Designing a minibinder against a putative trehalose operon repressor

The target is a putative trehalose operon repressor from Clostridioides difficile, possibly just one domain: MLENSCSNDFFLNMHNFKGVESIVEDKKVNTATSVLHFSKILIDNKLSKKTGFKVGSEVYYLHRLRYIDNIPKILDINYFLCSIVRDLDVSIAQGSIYKYIEECLGTKIVSSRKIFKIEKATELELKTLPLNDYNCVGVIKNSVYTDDGKLFEYTESKHTPETFVFMDVTQRY

The starting binder has 66 residues: SVDARVEELRDLVRRAGRPDVPSQALIYGYGAAWMLAYSLPDDDPRKATLERFIDALWAATERRAQ

A model of the two together, with the target as the first chain:
């Protein structure tokens, strides 16, 4: 079960690949996703350096605004490899994309690499997230791999500072 | 068509304050307005209309969250 340190908001679970919808299902709250952008693009040199996809890869490029109890909490900028995440569309993207990948496509998701940082809020984040007086967002840069080690997702998840809480428990022996 | 999608969004905006309109419809409509606006050429006069719909749907959803 996921909680942040200051409220009843969710927090990040570093040990599984559940999306916001899965975590929220455990808490029995309402979720929704607004798809603000959906296209297919080819990865150029600049995007290859950013995302880790090979130049020339075809990816779905999405902006997804995720809500908990009618409050926008997370803006996702997603890149999904079309050859693995086949036949993605807006309707699927309005729900759990990981559920689609695992249940409809049968693809096994086994690892991810996450980088956490603070970034200045962009115009999109200022317009779509309730940042109040903050001028920045918490960013999780997530690279996700199949069981044969193939990169199929790069996502930047933009969080309000109030909900951007990371907890790690380390035991010394 | 584009004009048909604009009219569907206009109708949603007109009804957005009614309590019988689900929040999910406002949230999905907000996304649809964004996608339609950015699909149009920069000089299309319907972009300004869709940006007004974006703002209205945002405000309606925000009121539901309070």
């Amino acid at each position: 079960m996921l909680e942040n340190s200051c409220s009843n908001d969710f927090f990040l679970n570093m040990h599984n690949f559940k999306g916001v919808e899965s975590i929220v299902e455990d808490k029995k709250v309402n979720t929704a996703t607004s798809v603000l952008h959906f296209s297919k693009i080819l990865i150029d040199n600049k995007l290859s350096k950013k995302t880790g996809f090979k130049v020339g890869s075809e990816v779905y490029y999405l902006h997804r605004l995720r809500y908990i109890d009618n409050i926008p909490k997370i803006l996702d900028i997603n890149y999904f490899l079309c050859s693995i995440v086949r036949d993605l569309d807006v309707s699927i993207a309005q729900g759990s994309i990981y559920k689609y990948i695992e249940e409809c496509l049968g693809t096994k998701i086994v690892s991810s690499r996450k980088i956490f940082k603070i970034e200045k809020a962009t115009e999109l984040e200022l317009k779509t997230l309730p940042l109040n007086d903050y001028n920045c967002v918490g960013v999780i840069k997530n690279s996700v791999y199949t069981d044969d080690g193939k990169l199929f997702e790069y996502t930047e998840s933009k969080h309000t500072p109030e909900t951007f809480v990371f907890m790690d428990v380390t035991q010394r022996y | 068509s584009v004009d048909a999608r604009v009219e569907e969004l206009r109708d949603l905006v007109r009804r957005a304050g009614r309590p019988d309109v689900p929040s999910q419809a406002l949230i999905y409509g907000y996304g649809a307005a964004w996608m339609l606006a950015y699909s149009l050429p920069d000089d299309d006069p319907r972009k300004a209309t869709l940006e007004r719909f974006i703002d209205a749907l945002w405000a309606a959803t925000e009121r539901r969250a309070q």

The target's site spans strands carrying Ala32 to His37, His63, Leu65, Tyr67 and Pro72, a loop with Asn70, and helices bearing Val90, Gln94, Leu124, Lys127 and Thr128. All structures and binding outcomes here come from computation, not experiment.

Each candidate is made from and compared with the reference, the best design so far. Mutations fall in binder helix 2 (positions 23 to 38) or helix 3 (54 to 65). From here, residues are the binder's unless marked as the target's.

Would mutating Ser23 to Gln, Gly31 to Leu and Arg64 to Ala beat the reference? Ser23 hydrogen-bonds to target Asn70, which Arg64 grazes, and Gly31's backbone bonds to target Ser34. Probably not; predicted binding falls far short. No reliable pose emerges, perhaps because leucine crowds the target's strand.

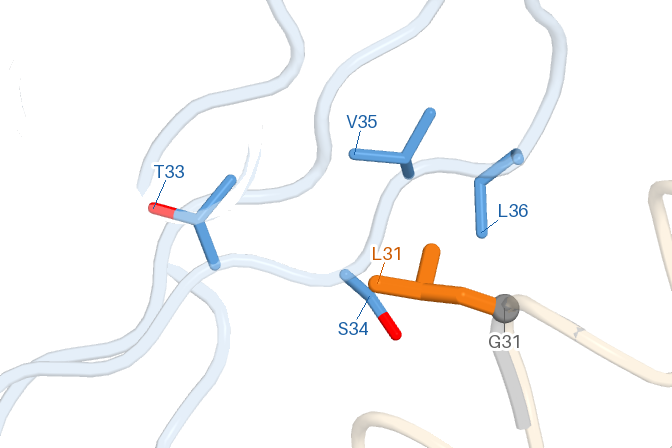
Gly31 to Leu overlaid on the reference pose near target Ser34 and Val35, with the old residue gray, the new orange and the target blue. Throughout, dashed lines are the polar contacts of just the one model drawn; the description keeps to bonds found in a majority of the models.

Do Gly31 to Pro and Ile54 to Asp, changing that same glycine and a residue grazing target Lys127, make the binder less effective? Yes, far less in the prediction, with no dependable pose. Proline lacks a backbone NH and may distort the helix.

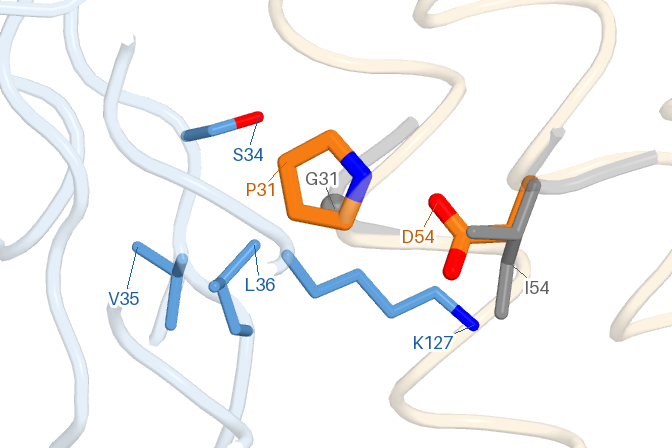
Gly31 to Pro and Ile54 to Asp, overlaid near target Ser34 and Lys127.

Are Tyr30 to Asp, Ile54 to Arg and Ala65 to Lys worth pursuing? The originals touch target Leu36, Lys127 (faintly) and Asn70, respectively. No, computed binding is far worse and placement uncertain. Charges may suit these packing positions poorly.

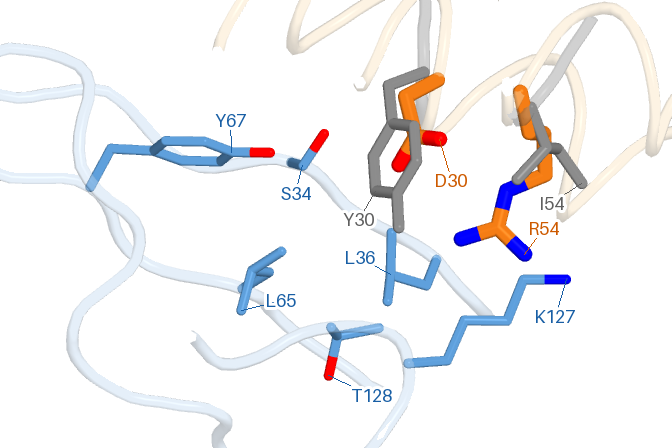
Tyr30 to Asp and Ile54 to Arg, overlaid near target Leu36 and Lys127.

Do Ser23 to Lys, Thr61 to Ser and Ala65 to Glu undermine the reference? Ser23 and Ala65 meet target Asn70, and Thr61 rests against target Tyr67. Yes, severely, the prediction says. No clear pose forms; long charged side chains may fit badly beside the target's loop.

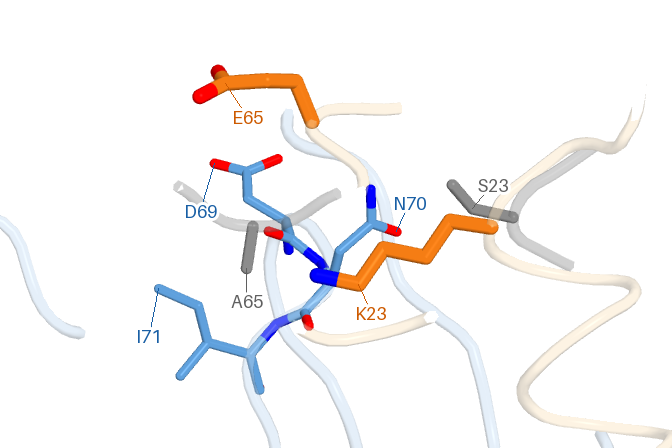
Ala65 to Glu and Ser23 to Lys, overlaid near target Asp69 and Asn70.

Would Ile27 to Ser, Ala32 to Ile and Thr61 to Gln outdo the reference? Ile27 nestles against target Ala32, Ser34 and Tyr67, binder Ala32 grazes target Val35, and Thr61 meets target Tyr67. Probably not; expected binding is far weaker. The pose is unresolved, but serine plausibly gives up hydrophobic packing.

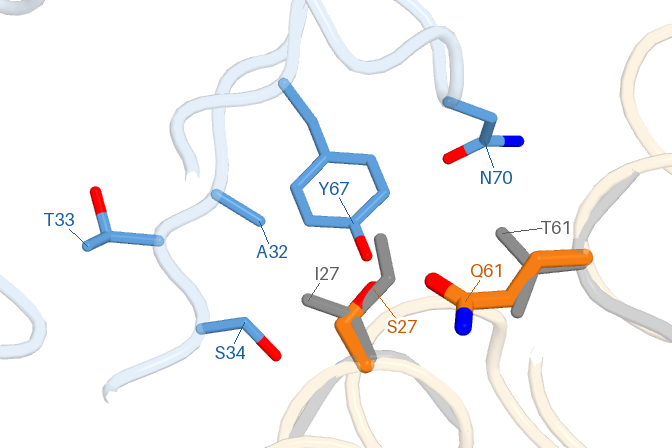
Ile27 to Ser and Thr61 to Gln, overlaid near target Ser34 and Tyr67.

Do Ile27 to Thr, Ala32 to Ser and Trp34 to Phe weaken the binder? Besides those two strand contacts, this changes a ring spanning target Leu36, Leu124, Lys127 and Thr128. Yes, greatly, as modelled. Placement is unreliable, possibly because less nonpolar surface remains.

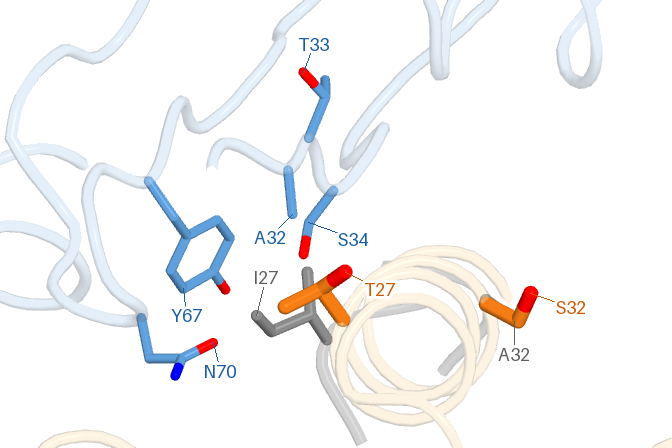
Ile27 to Thr and Ala32 to Ser, with target Ser34 and Tyr67.

Are Ile27 to Leu and Ala32 to Leu, at the same strand-facing positions, worth keeping? No, predicted binding is far worse, without a settled pose. Both positions stay hydrophobic, suggesting that shape or size matters too.

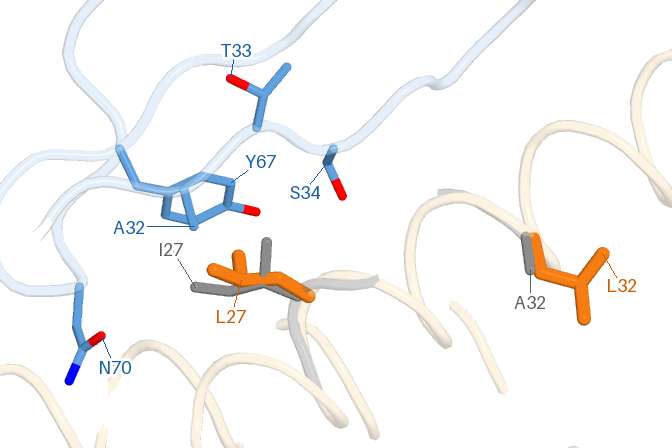
Ile27 to Leu and Ala32 to Leu, overlaid near target Ser34 and Tyr67.

Do Tyr30 to Gln, Ala32 to Ile and Trp58 to Tyr undercut the reference? Tyr30 leans on target Leu36, Ala32 grazes target Val35, and Trp58 covers target Pro72 and Thr128. Yes, computed binding drops sharply. With no trustworthy pose, contacts cannot tell which mutation is responsible.

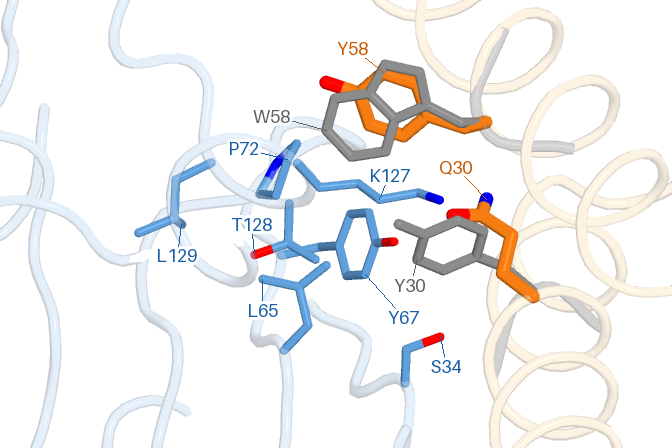
Tyr30 to Gln and Trp58 to Tyr, overlaid near target Tyr67, Pro72 and Thr128.

Would Ile27 to Tyr, Tyr30 to Trp and Ile54 to Thr beat the reference? The first two positions cover the target's strands around Ser34 and Leu36; the third grazes target Lys127. Probably not; the candidate is predicted to trail badly. Its position is uncertain, and the larger rings may not fit.

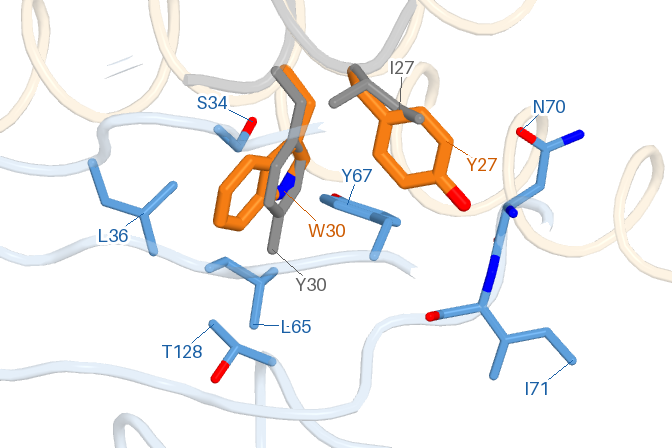
Tyr30 to Trp and Ile27 to Tyr, overlaid near target Leu36 and Tyr67.

Do Met35 to Gln and Trp58 to Tyr make the binder less effective? Met35 lies against target Val35, Leu36, His37 and Val90, and Trp58 against target Pro72 and Thr128. No, it is predicted to be far more effective, and both mutations enter the reference.

Gln35 hydrogen-bonds to the backbone of target Val35, makes a backbone-to-backbone bond with target Leu36 and still touches target Val90. Tyr58 keeps tryptophan's packing partners and bonds to the backbone of target Thr128. Elsewhere, Tyr38 gains packing with target Leu36 and a hydrogen bond to target His63, while Thr61 reaches target Asn70. Satisfying exposed backbone groups while retaining packing probably helps, though neither mutation can be credited alone.

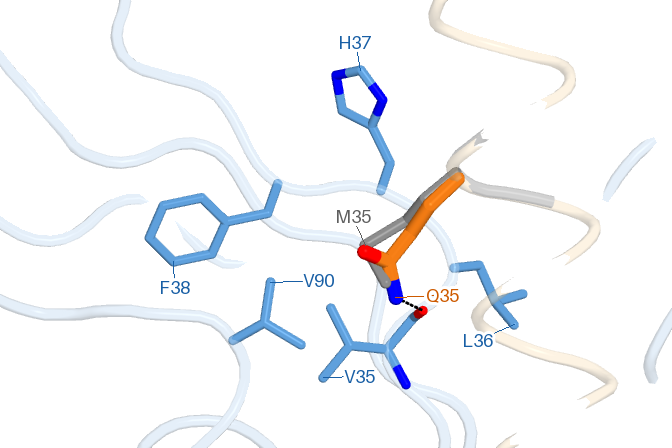
Met35 to Gln, with target Val35, Leu36, His37 and Val90.

Are Tyr38 to Phe and Tyr58 to Phe worth pursuing, where the tyrosines bond to target His63 and Thr128? No, modelled binding is far worse. Phe38 keeps only target His37, Phe58 scarcely reaches the target, and Glu51 loses its salt bridge to target Lys127. One or both hydroxyls may hold their rings in place.

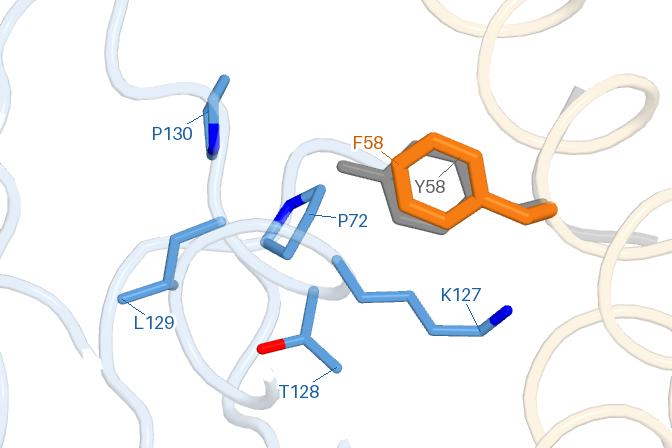
Tyr58 to Phe, with target Pro72, Lys127 and Thr128.

Do Tyr28 to Asn and Tyr30 to Phe, replacing rings on target Gln94 and Leu36, undermine the reference? Yes, heavily, by prediction. Phe30 keeps target Leu36 and adds target Leu65, but Asn28 makes no lasting contact. Ile27 and Gln35 lose some packing, and Glu51's salt bridge disappears. Losing the ring at 28 or the hydroxyl at 30 may unseat the helix.

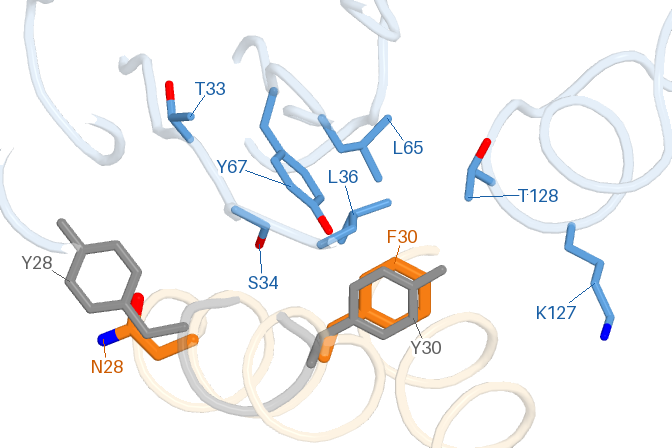
Tyr30 to Phe and Tyr28 to Asn, with target Leu36 and Leu65.

Would Ile27 to Lys, Tyr38 to Ser and Asp55 to Tyr surpass the reference? Ile27 and Tyr38 sit on the target's strands, and Asp55 forms a salt bridge with target Lys127. Probably not; expected binding is far poorer, with no convincing pose. Burying lysine, shrinking a ring and removing a charge pair could each contribute.

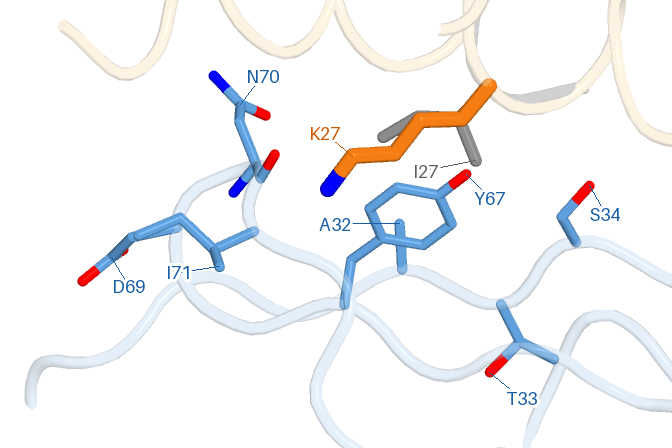
Ile27 to Lys, overlaid near target Ala32, Ser34 and Tyr67.

Do Tyr38 to Glu and Thr61 to Leu weaken the binder? Tyr38 contacts target Leu36, His37 and His63; Thr61 contacts target Tyr67 and Asn70. Yes, the computed loss is large. Glu38 bonds to target His37 and Leu61 keeps target Tyr67, but Gly31 and Gln35 lose backbone hydrogen bonds, suggesting that helix 2 shifts against the strand.

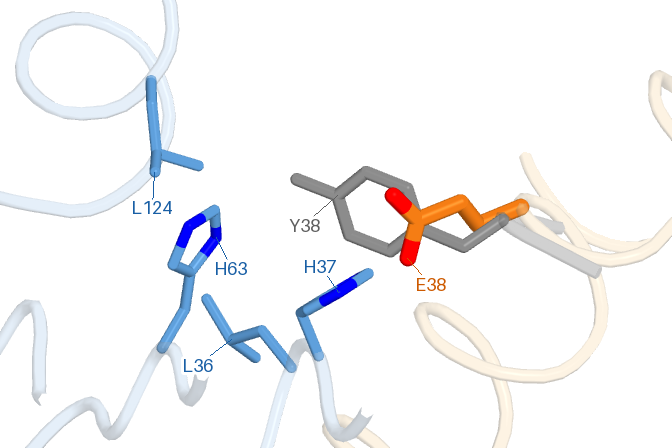
Tyr38 to Glu, with target Leu36, His37 and His63.

Are Tyr30 to Val, Gln35 to Phe and Thr61 to Asn worth taking further? Tyr30 touches target Leu36, Gln35 bonds to that strand's backbone, and Thr61 meets target Tyr67 and Asn70. No, predicted binding is far worse and the pose doubtful. Phenylalanine's inability to replace glutamine's side-chain hydrogen bond may contribute.

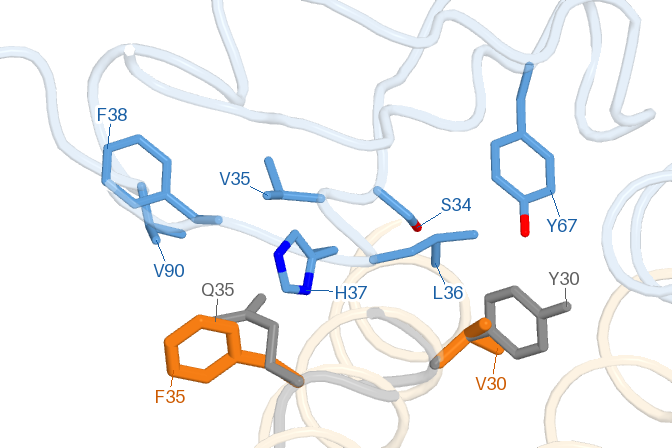
Gln35 to Phe and Tyr30 to Val, with target Val35, Leu36 and Val90.

Do Thr61 to Ile, Glu62 to Arg and Ala65 to Gly undermine the reference? Thr61 touches target Tyr67 and Asn70, Glu62 has no stable partner, and Ala65 meets target Asn70 and Ile71. No, they improve predicted binding, and all three join the reference.

Ile61 rests on target Tyr67, Arg62 reaches target Pro72, and Gly65 only skims the loop. Ile27 adds target Thr33 and Arg64 settles against target Asn70, although Gly31 loses its bond to target Ser34. The added packing plausibly outweighs the losses.

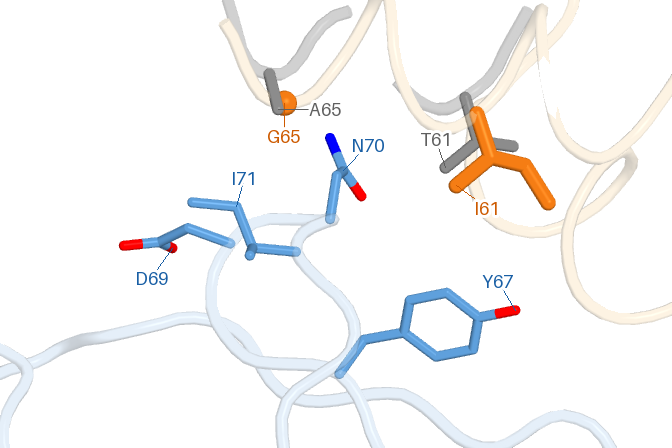
Ala65 to Gly and Thr61 to Ile, with target Tyr67, Asn70 and Ile71.

Would Tyr28 to Phe, Tyr38 to Asn and Arg64 to Val beat the reference? Tyr28 touches target Gln94, Tyr38 target Leu36, His37 and His63, and Arg64 target Asn70. Probably not; they are predicted to be about even, so the reference stays. Phe28 and Val64 keep those partners, while Asn38 bonds to the backbone of target Leu36, perhaps compensating for the missing ring.

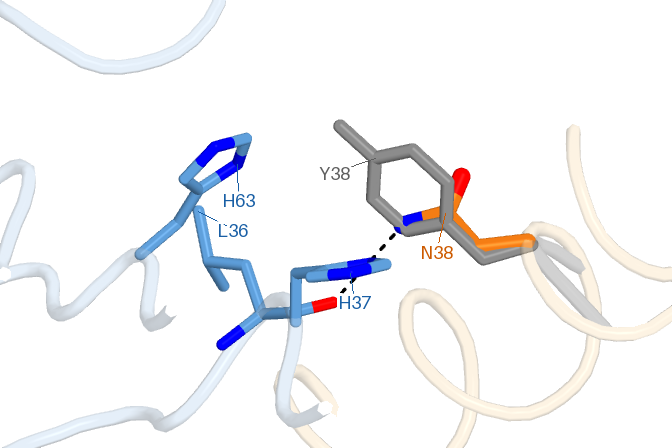
Tyr38 to Asn, with target Leu36, His37 and His63.

The best design, predicted to bind far better than the start, carries Met35 to Gln, Trp58 to Tyr, Thr61 to Ile, Glu62 to Arg and Ala65 to Gly: SVDARVEELRDLVRRAGRPDVPSQALIYGYGAAWQLAYSLPDDDPRKATLERFIDALYAAIRRRGQ

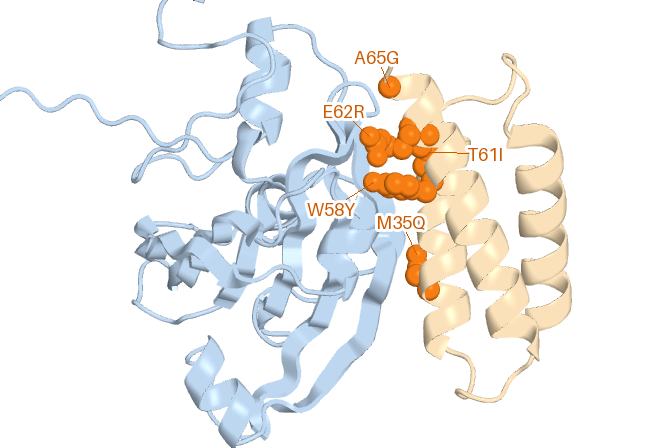
The final complex, with the target pale blue, the binder pale orange and mutated side chains as orange spheres.

What does this target want from a binder? The predictions favor hydrophobic packing on its strands from Ile27, Tyr30 and Trp34, with an aromatic ring at 28 against target Gln94. Around these, they favor side chains that both pack and hydrogen-bond, notably Gln35 and Tyr58, which reach target backbone. Position 38 appears to need contact with target Leu36, through tyrosine or possibly asparagine. Asp55 pairs with target Lys127, while Ile61, Arg62 and Arg64 pack around the target's loop.

The predictions disfavor replacing Ile27, enlarging Gly31 or Ala32, shrinking Tyr30, and removing the hydroxyls at 38 and 58 together. Every candidate combines mutations, so each single-position preference remains an inference.